Designing a minibinder against ABHD10

The target is the palmitoyl-protein thioesterase ABHD10, or possibly one domain of it.

Target sequence: MENTLVFIHGLESTSQGTKAQYFKKNFPQMIIEDYTDDFKTRMRKLEGILDGKDHLILVGSSFGGLMAAQFALDHEKRVTKLILIAPALTIEGFESAVKQKLQIPVILYHGMKDDVVDPYAVKKIAEKAFNHLEHHLVDDNHPLNNVFPHLPWSKLLCSE

Starting binder: NRDERSREFSRKYRKITRVAERAYENGVITRAEYRRVRRALLVAAAQGPEGLSRLERRVIPFFRRVLRDSGDFPDFDDVD

A model of the two together, with the target as the first chain:
Amino acid sequence: MENTLVFIHGLESTSQGTKAQYFKKNFPQMIIEDYTDDFKTRMRKLEGILDGKDHLILVGSSFGGLMAAQFALDHEKRVTKLILIAPALTIEGFESAVKQKLQIPVILYHGMKDDVVDPYAVKKIAEKAFNHLEHHLVDDNHPLNNVFPHLPWSKLLCSE
Amino acid sequence: NRDERSREFSRKYRKITRVAERAYENGVITRAEYRRVRRALLVAAAQGPEGLSRLERRVIPFFRRVLRDSGDFPDFDDVD
Repeated sequence: MENTLVFIHGLESTSQGTKAQYFKKNFPQMIIEDYTDDFKTRMRKLEGILDGKDHLILVGSSFGGLMAAQFALDHEKRVTKLILIAPALTIEGFESAVKQKLQIPVILYHGMKDDVVDPYAVKKIAEKAFNHLEHHLVDDNHPLNNVFPHLPWSKLLCSE
Repeated sequence: NRDERSREFSRKYRKITRVAERAYENGVITRAEYRRVRRALLVAAAQGPEGLSRLERRVIPFFRRVLRDSGDFPDFDDVD
């Protein structure tokens, strides 16, 4: 079964940012779009882009991680795997939106030096939200500038 | 207009980010102050251009003071 790969950038980035360019080069089939404005507007665009699609592997960074997690909560049967990079799960409303744990695999990478999104607060929320959580606390900052390009993306972006 | 709102969002986000980073890099604000602004920016951005405008109004007097004392003055589109 072939998966549809999606990358959702954060607030400090665009479809032209460093992470997006990495994915465009190494995974040219990946769906990468620009998101702007408030959370509701971004989610409406995401839902429109992915309308009618399934077998999704979602990669989300920071605010895009929050978007990916919310999409998976709303459309779990359509999502095969969730990969979160320093996800902004601490934003008010996410934890209370979790009605029952997601059962799909969730892999989460977070920098221990992250001074934008608290990695320990995110870990607590993620443990309540995701039944199959693989959590990695790495020696890096919020964008994961050092670790990101060395992650095993070929393996991560496969369903097994 | 969606295009206008999108440009306004990006402009305000980048301006606040640049000002905060410059102040921190120049040593005129503490790491704790920088972290507070970055967290507030994330919350404000979730509320769109209006949220960013509210954050801008809250933090501009502080940044004007600290950057003026260092010889820097940030470029703000909505400086009145």

All structures and binding effects described here come from computation, and none from laboratory measurement.

1. Problem: What does Arg5Ala, in the binder's first helix, do to the starting design? Solution: It is predicted to destabilize the complex greatly. Arg5 forms a salt bridge with target Asp37, which alanine cannot make, and the variant has no reliable pose. The starting design remains the incumbent, the best so far.

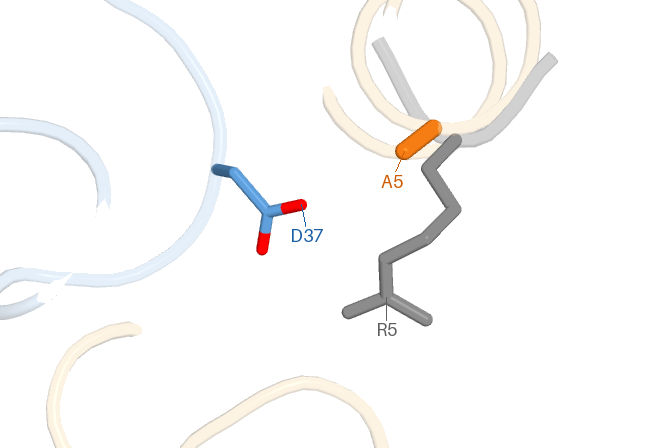
Arg5Ala laid onto the earlier design's pose near target Asp37, with the old side chain gray, the new one orange and target residues blue. Only one of the repeated predictions is pictured each time, with dashes for its possible hydrogen bonds; the description keeps to bonds found in a majority of the models.

2. Problem: How does Phe9His, one turn along that helix, compare? Solution: The mutation is computed to be unfavorable. Phe9 rests against target Asp37. With the smaller, more polar histidine ring, the binder's placement is too uncertain to show what replaces that contact.

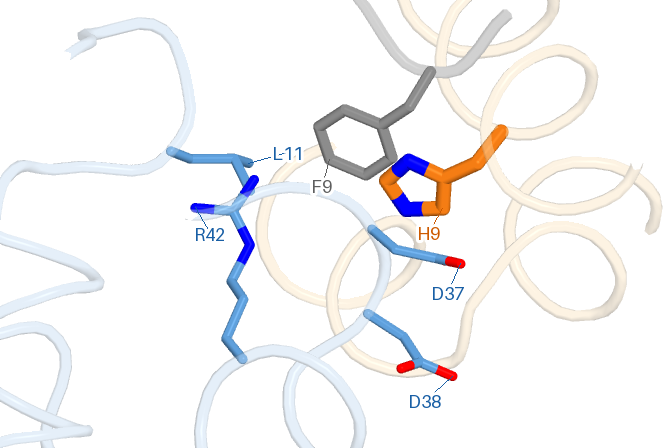
Phe9His with target Leu11, Asp37, Asp38 and Arg42.

3. Problem: What follows from Leu42Tyr in the second helix? Solution: This variant is predicted to destabilize the complex. Leu42 nestles against target Leu11, Phe63 and Ile91. Tyrosine keeps these, reaches target Ala88 and Val116, and hydrogen-bonds to target Ser62. The added contacts do not explain the loss, though the larger ring may crowd the site.

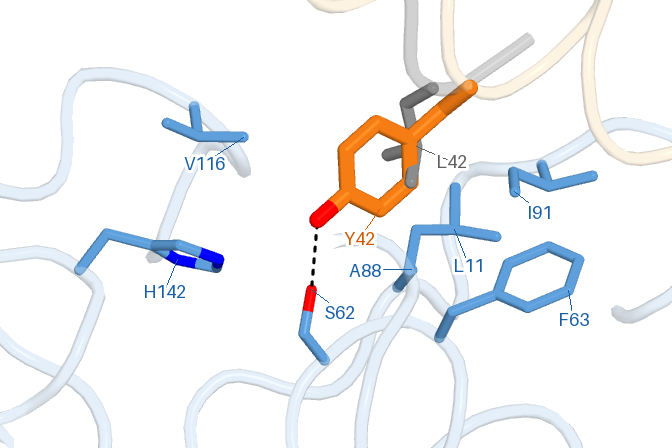
Leu42Tyr amid target Leu11, Ser62, Phe63, Ala88, Ile91 and Val116.

4. Problem: What about Arg5Asn? Solution: The computed effect is unfavorable, and no dependable pose emerges. Asparagine is polar but short and neutral, so, like alanine, it cannot form a salt bridge with target Asp37. Arginine's charge and reach probably matter here.

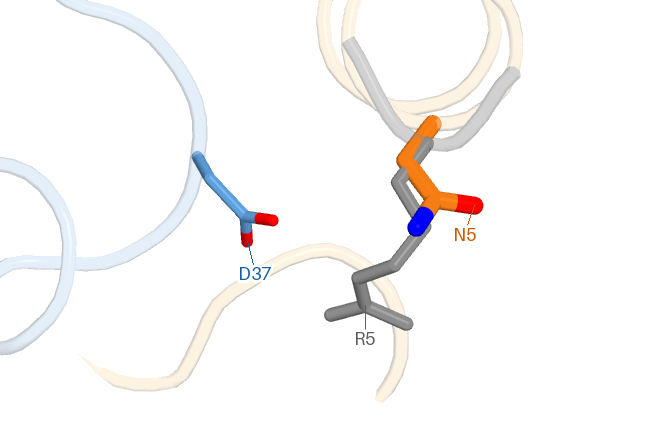
Arg5Asn beside target Asp37.

5. Problem: How do Phe9Tyr and Arg31Asn fare together? Solution: The pair is predicted to destabilize the complex. Phe9 lies against target Asp37, while Arg31, in the second helix, only grazes target Lys113 and Asp115. The variant cannot be placed with confidence, and neither mutation can be singled out.

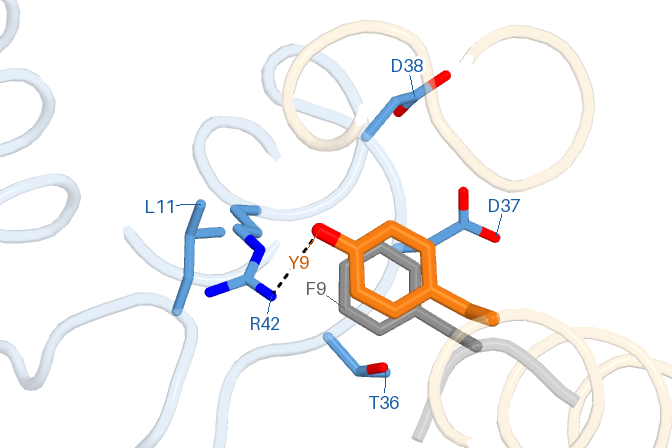
Phe9Tyr with target Leu11, Thr36, Asp37, Asp38 and Arg42.

6. Problem: What is the effect of Gly51Ala in the third helix? Solution: It is computed to be favorable, and the variant becomes the incumbent. Neither residue makes lasting contact with the target. Elsewhere, binder Tyr34 settles against target Asp115, while binder Leu42 leaves target Leu11. Alanine favors helices more than glycine does, so it may steady the fold.

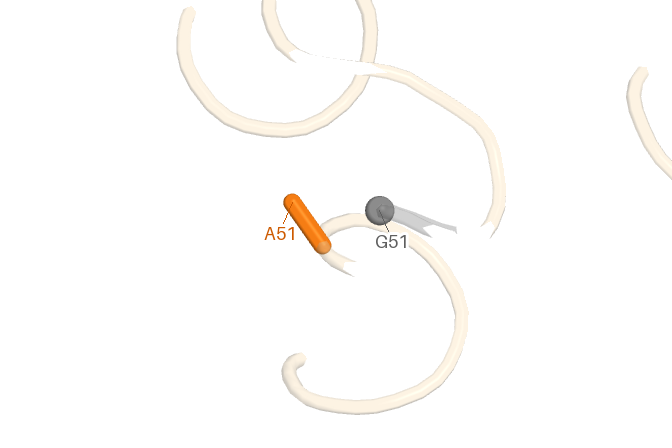
Gly51Ala, with no target residue close enough to be drawn.

7. Problem: What happens with Ala46Lys in the second helix and Gly48His in the following loop? Solution: Together they are computed to be strongly unfavorable, leaving no trustworthy pose. Ala46 sits against target Phe63 and Ile91, and Gly48 brushes target Asp38. A long, charged lysine plausibly suits that hydrophobic patch poorly, but the histidine could also contribute.

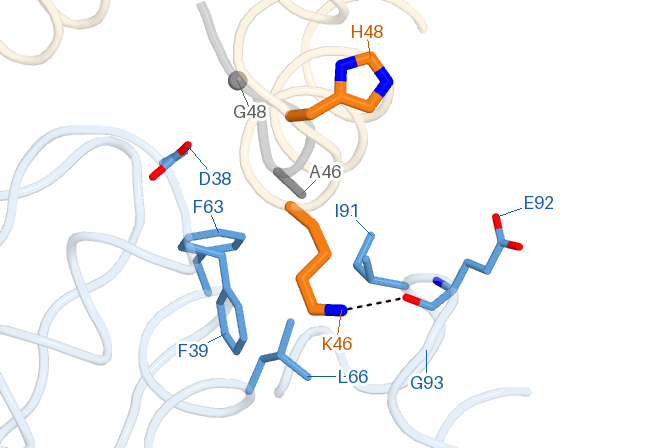
Ala46Lys and Gly48His near target Asp38, Phe39, Phe63 and Ile91.

8. Problem: How does the incumbent respond to Ser6Ala in the first helix and Arg39His in the second? Solution: The pair is predicted to stabilize the complex, and both mutations are carried forward. Ala6 touches target Thr36, as serine did. Arg39 only skims target Asp114, Asp115, Val116 and Asp118, whereas His39 packs against target Thr90. That contact may help, although this variant does not separate the mutations.

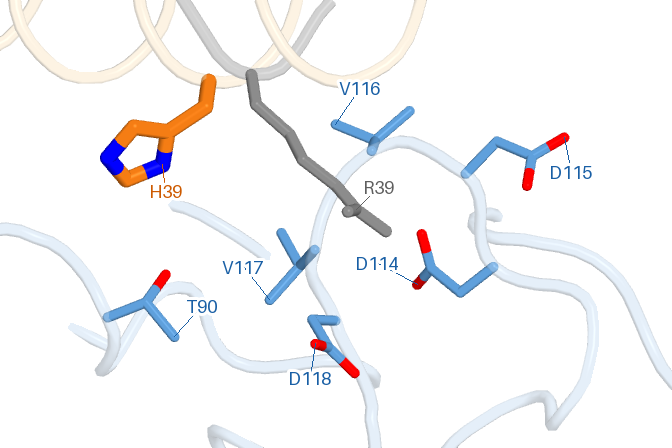
Arg39His with target Thr90 and the loop from Asp114 to Asp118.

9. Problem: What comes of Tyr13Phe in the first helix with Tyr34Ser in the second? Solution: The combination is computed to be unfavorable. Phe13 keeps tyrosine's packing against target Leu11 and Glu12, but the small Ser34 loses target Asp115. Binder Leu42 shifts from target Ile91 toward Leu11 and Phe63, and binder His39 leaves target Thr90. Either mutation could be responsible.

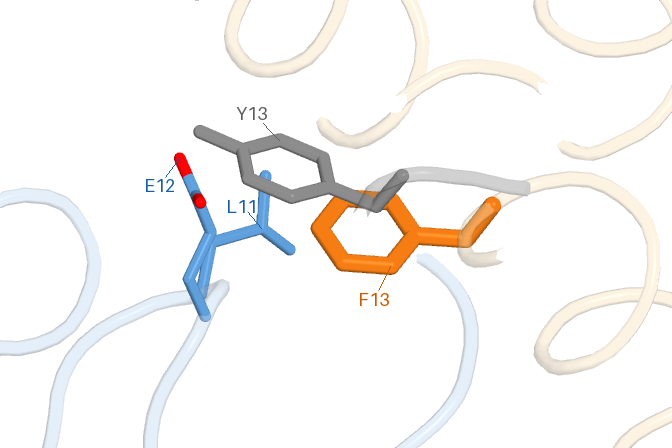
Tyr13Phe beside target Leu11 and Glu12.

10. Problem: How do Arg38Trp and Ala45Met, both in the second helix, perform? Solution: They are predicted to destabilize the complex severely. Trp38 still touches target Glu12 and Val116 but gives up arginine's salt bridge to Glu12. Met45 keeps target Leu11 and adds target Phe63 and a backbone hydrogen bond to target Phe39. The lost charge pair is a plausible cause, though methionine's bulk may also count.

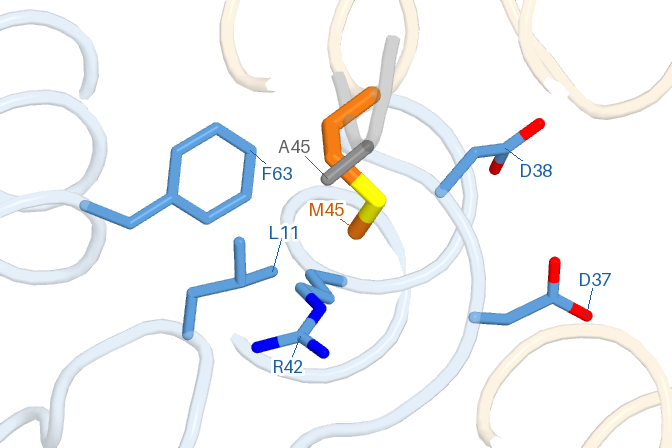
Ala45Met with target Leu11, Asp37, Asp38, Arg42 and Phe63.

11. Problem: What does Leu42Trp do? Solution: A strongly unfavorable effect is computed. The incumbent's Leu42 packs against target Ile91, while the tryptophan variant finds no convincing pose. Taken with the tyrosine result, this suggests that the site has little room for large rings.

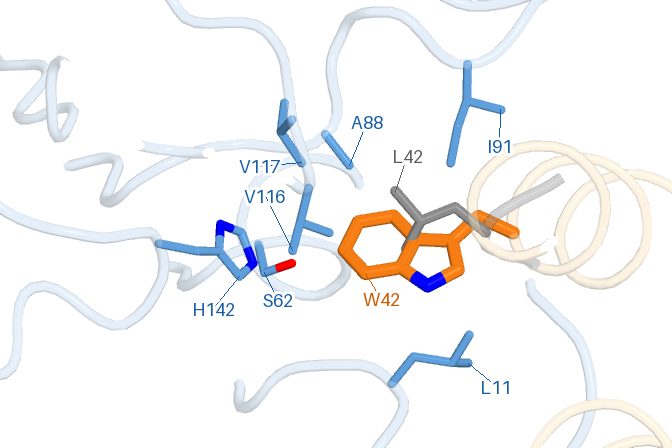
Leu42Trp amid target Leu11, Ser62, Ala88, Ile91 and Val116.

12. Problem: What about Phe9Arg with Pro49Leu in the third helix? Solution: The pair is computed to be roughly neutral, so the incumbent stays. Arg9 lies against target Asp37, as phenylalanine did, without forming a salt bridge. Leu49 drops proline's faint contact with that residue, and binder Ala6 leaves target Thr36.

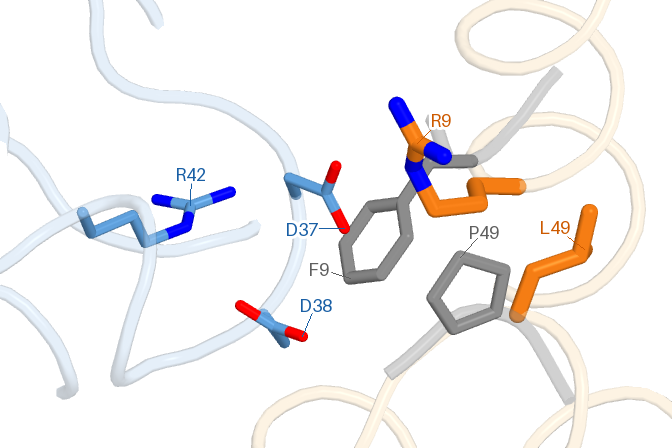
Phe9Arg and Pro49Leu near target Asp37, Asp38 and Arg42.

13. Problem: How does Thr17Arg, in the first helix, fare alongside Tyr34Leu? Solution: The variant is predicted to destabilize the complex markedly. Arg17 makes a salt bridge with target Glu12, which threonine hardly reaches, but Leu34 loses target Asp115. The backbone hydrogen bond to target Phe39 also moves from binder Ala46 to Ala45. The separate effects of the mutations are unknown.

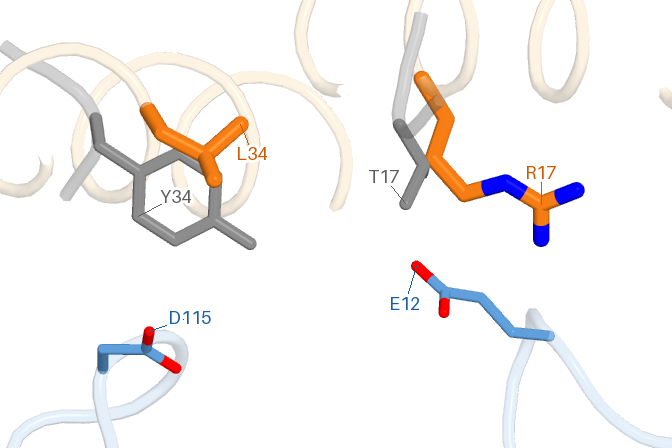
Thr17Arg and Tyr34Leu with target Glu12 and Asp115.

14. Problem: What is the effect of Tyr34Lys alone? Solution: It is computed to be highly unfavorable. Lysine keeps the packing against target Asp115 and adds a salt bridge, while binder Arg31 loses its own bridge to that aspartate. The new charge may simply displace an existing partner, at the cost of the tyrosine ring.

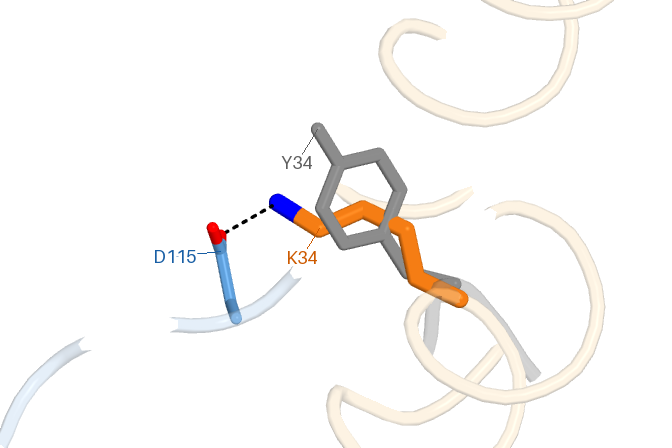
Tyr34Lys beside target Asp115.

15. Problem: What follows from Val28Leu, in the loop before the second helix, with His39Arg? Solution: These mutations are predicted to destabilize the complex. Neither residue at position 28 holds onto the target, and restoring arginine removes His39's contact with target Thr90. This supports a role for histidine without isolating it.

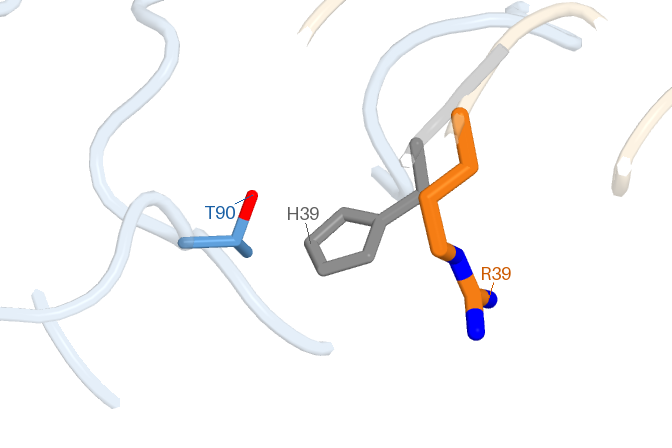
His39Arg near target Thr90.

16. Problem: How does Tyr34Arg compare? Solution: The computed effect is strongly unfavorable. Arginine forms a salt bridge with target Asp115 but loses tyrosine's packing there. Serine, leucine, lysine and arginine all lack an aromatic ring, and every variant carrying one of them here fares worse, so the ring's shape probably matters more than charge.

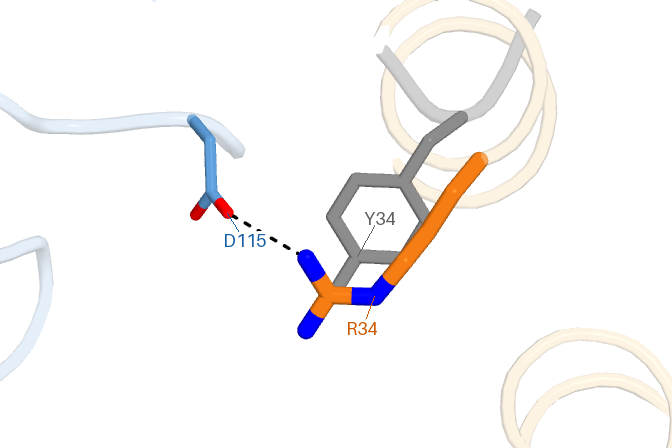
Tyr34Arg beside target Asp115.

17. Problem: What does Phe9His do in the present incumbent? Solution: It is predicted to stabilize the complex substantially and is carried forward. His9 keeps the packing against target Asp37 and adds a hydrogen bond to its backbone, which phenylalanine's ring cannot make. Binder Ala6 leaves target Thr36. The same mutation was unfavorable in the starting design, so its benefit apparently depends on one or more of Gly51Ala, Ser6Ala and Arg39His.

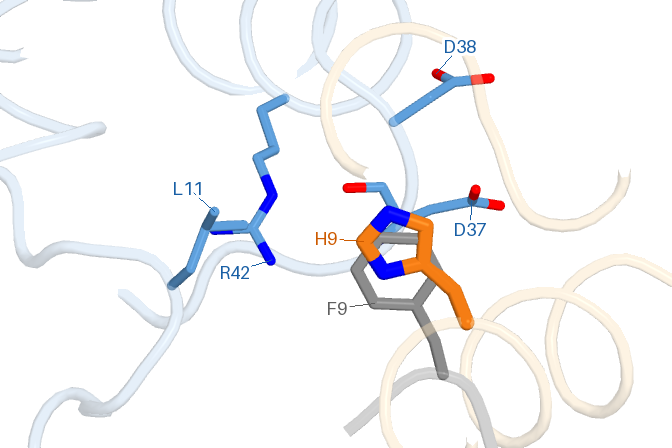
Phe9His with target Leu11, Asp37, Asp38 and Arg42.

18. Problem: What results from Asn26Ala in the first helix with Arg35His in the second? Solution: The predicted stability is about unchanged, and the incumbent stays. Position 26 has no steady target contact either way. His35 gives up arginine's salt bridges to target Asp115 and Asp118, and binder Arg31 trades its bridge to Asp115 for packing. The contacts do not explain why these losses cost so little.

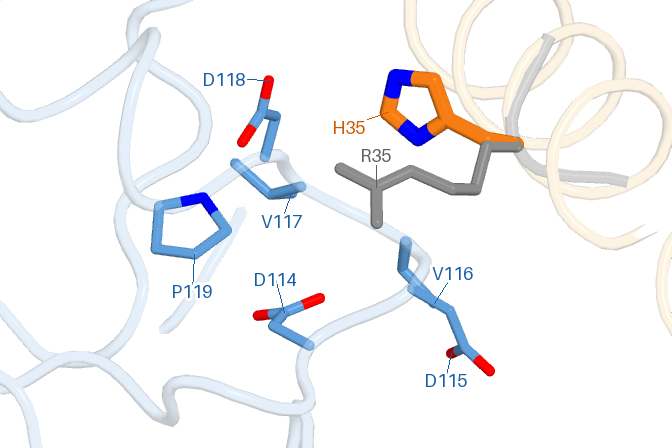
Arg35His beside the target loop from Asp114 to Pro119.

The best design is variant 17, carrying Ser6Ala, Phe9His, Arg39His and Gly51Ala. It has a confidently modelled interface and is predicted to bind far better than the start.

Final binder: NRDERAREHSRKYRKITRVAERAYENGVITRAEYRRVRHALLVAAAQGPEALSRLERRVIPFFRRVLRDSGDFPDFDDVD

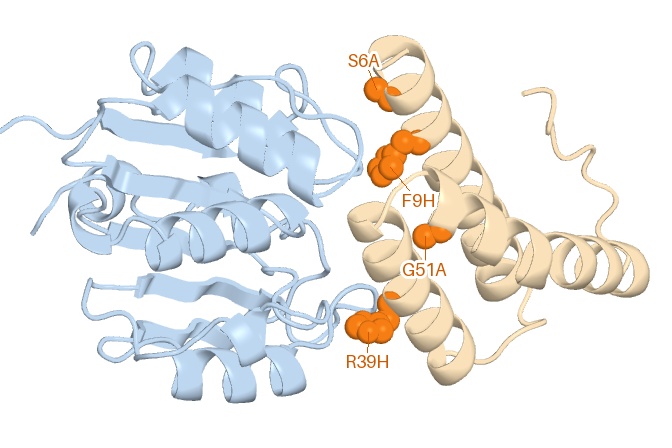
The final complex, with the target pale blue, the binder pale orange and the side chains that differ from the start as orange spheres.

On the binder's first helix, the predictions favor a long, positive Arg5 facing target Asp37 and Asp38 and, given the other retained mutations, His9 bonding to the Asp37 backbone. Binder Tyr13 and Arg38 engage target Glu12, though neither is tested alone.

Along the second helix, they favor aromatic Tyr34 against target Asp115 and, less certainly, His39 against target Thr90. The target's hydrophobic patch of Leu11, Phe63 and Ile91 appears to suit modest nonpolar side chains: binder Leu42, Ala45 and Ala46. Away from the interface, alanine is preferred to glycine at binder position 51.

The predictions argue against short, neutral residues at binder position 5, large rings at 42 and positive charges at 34. Additional contacts or salt bridges do not by themselves improve predicted binding.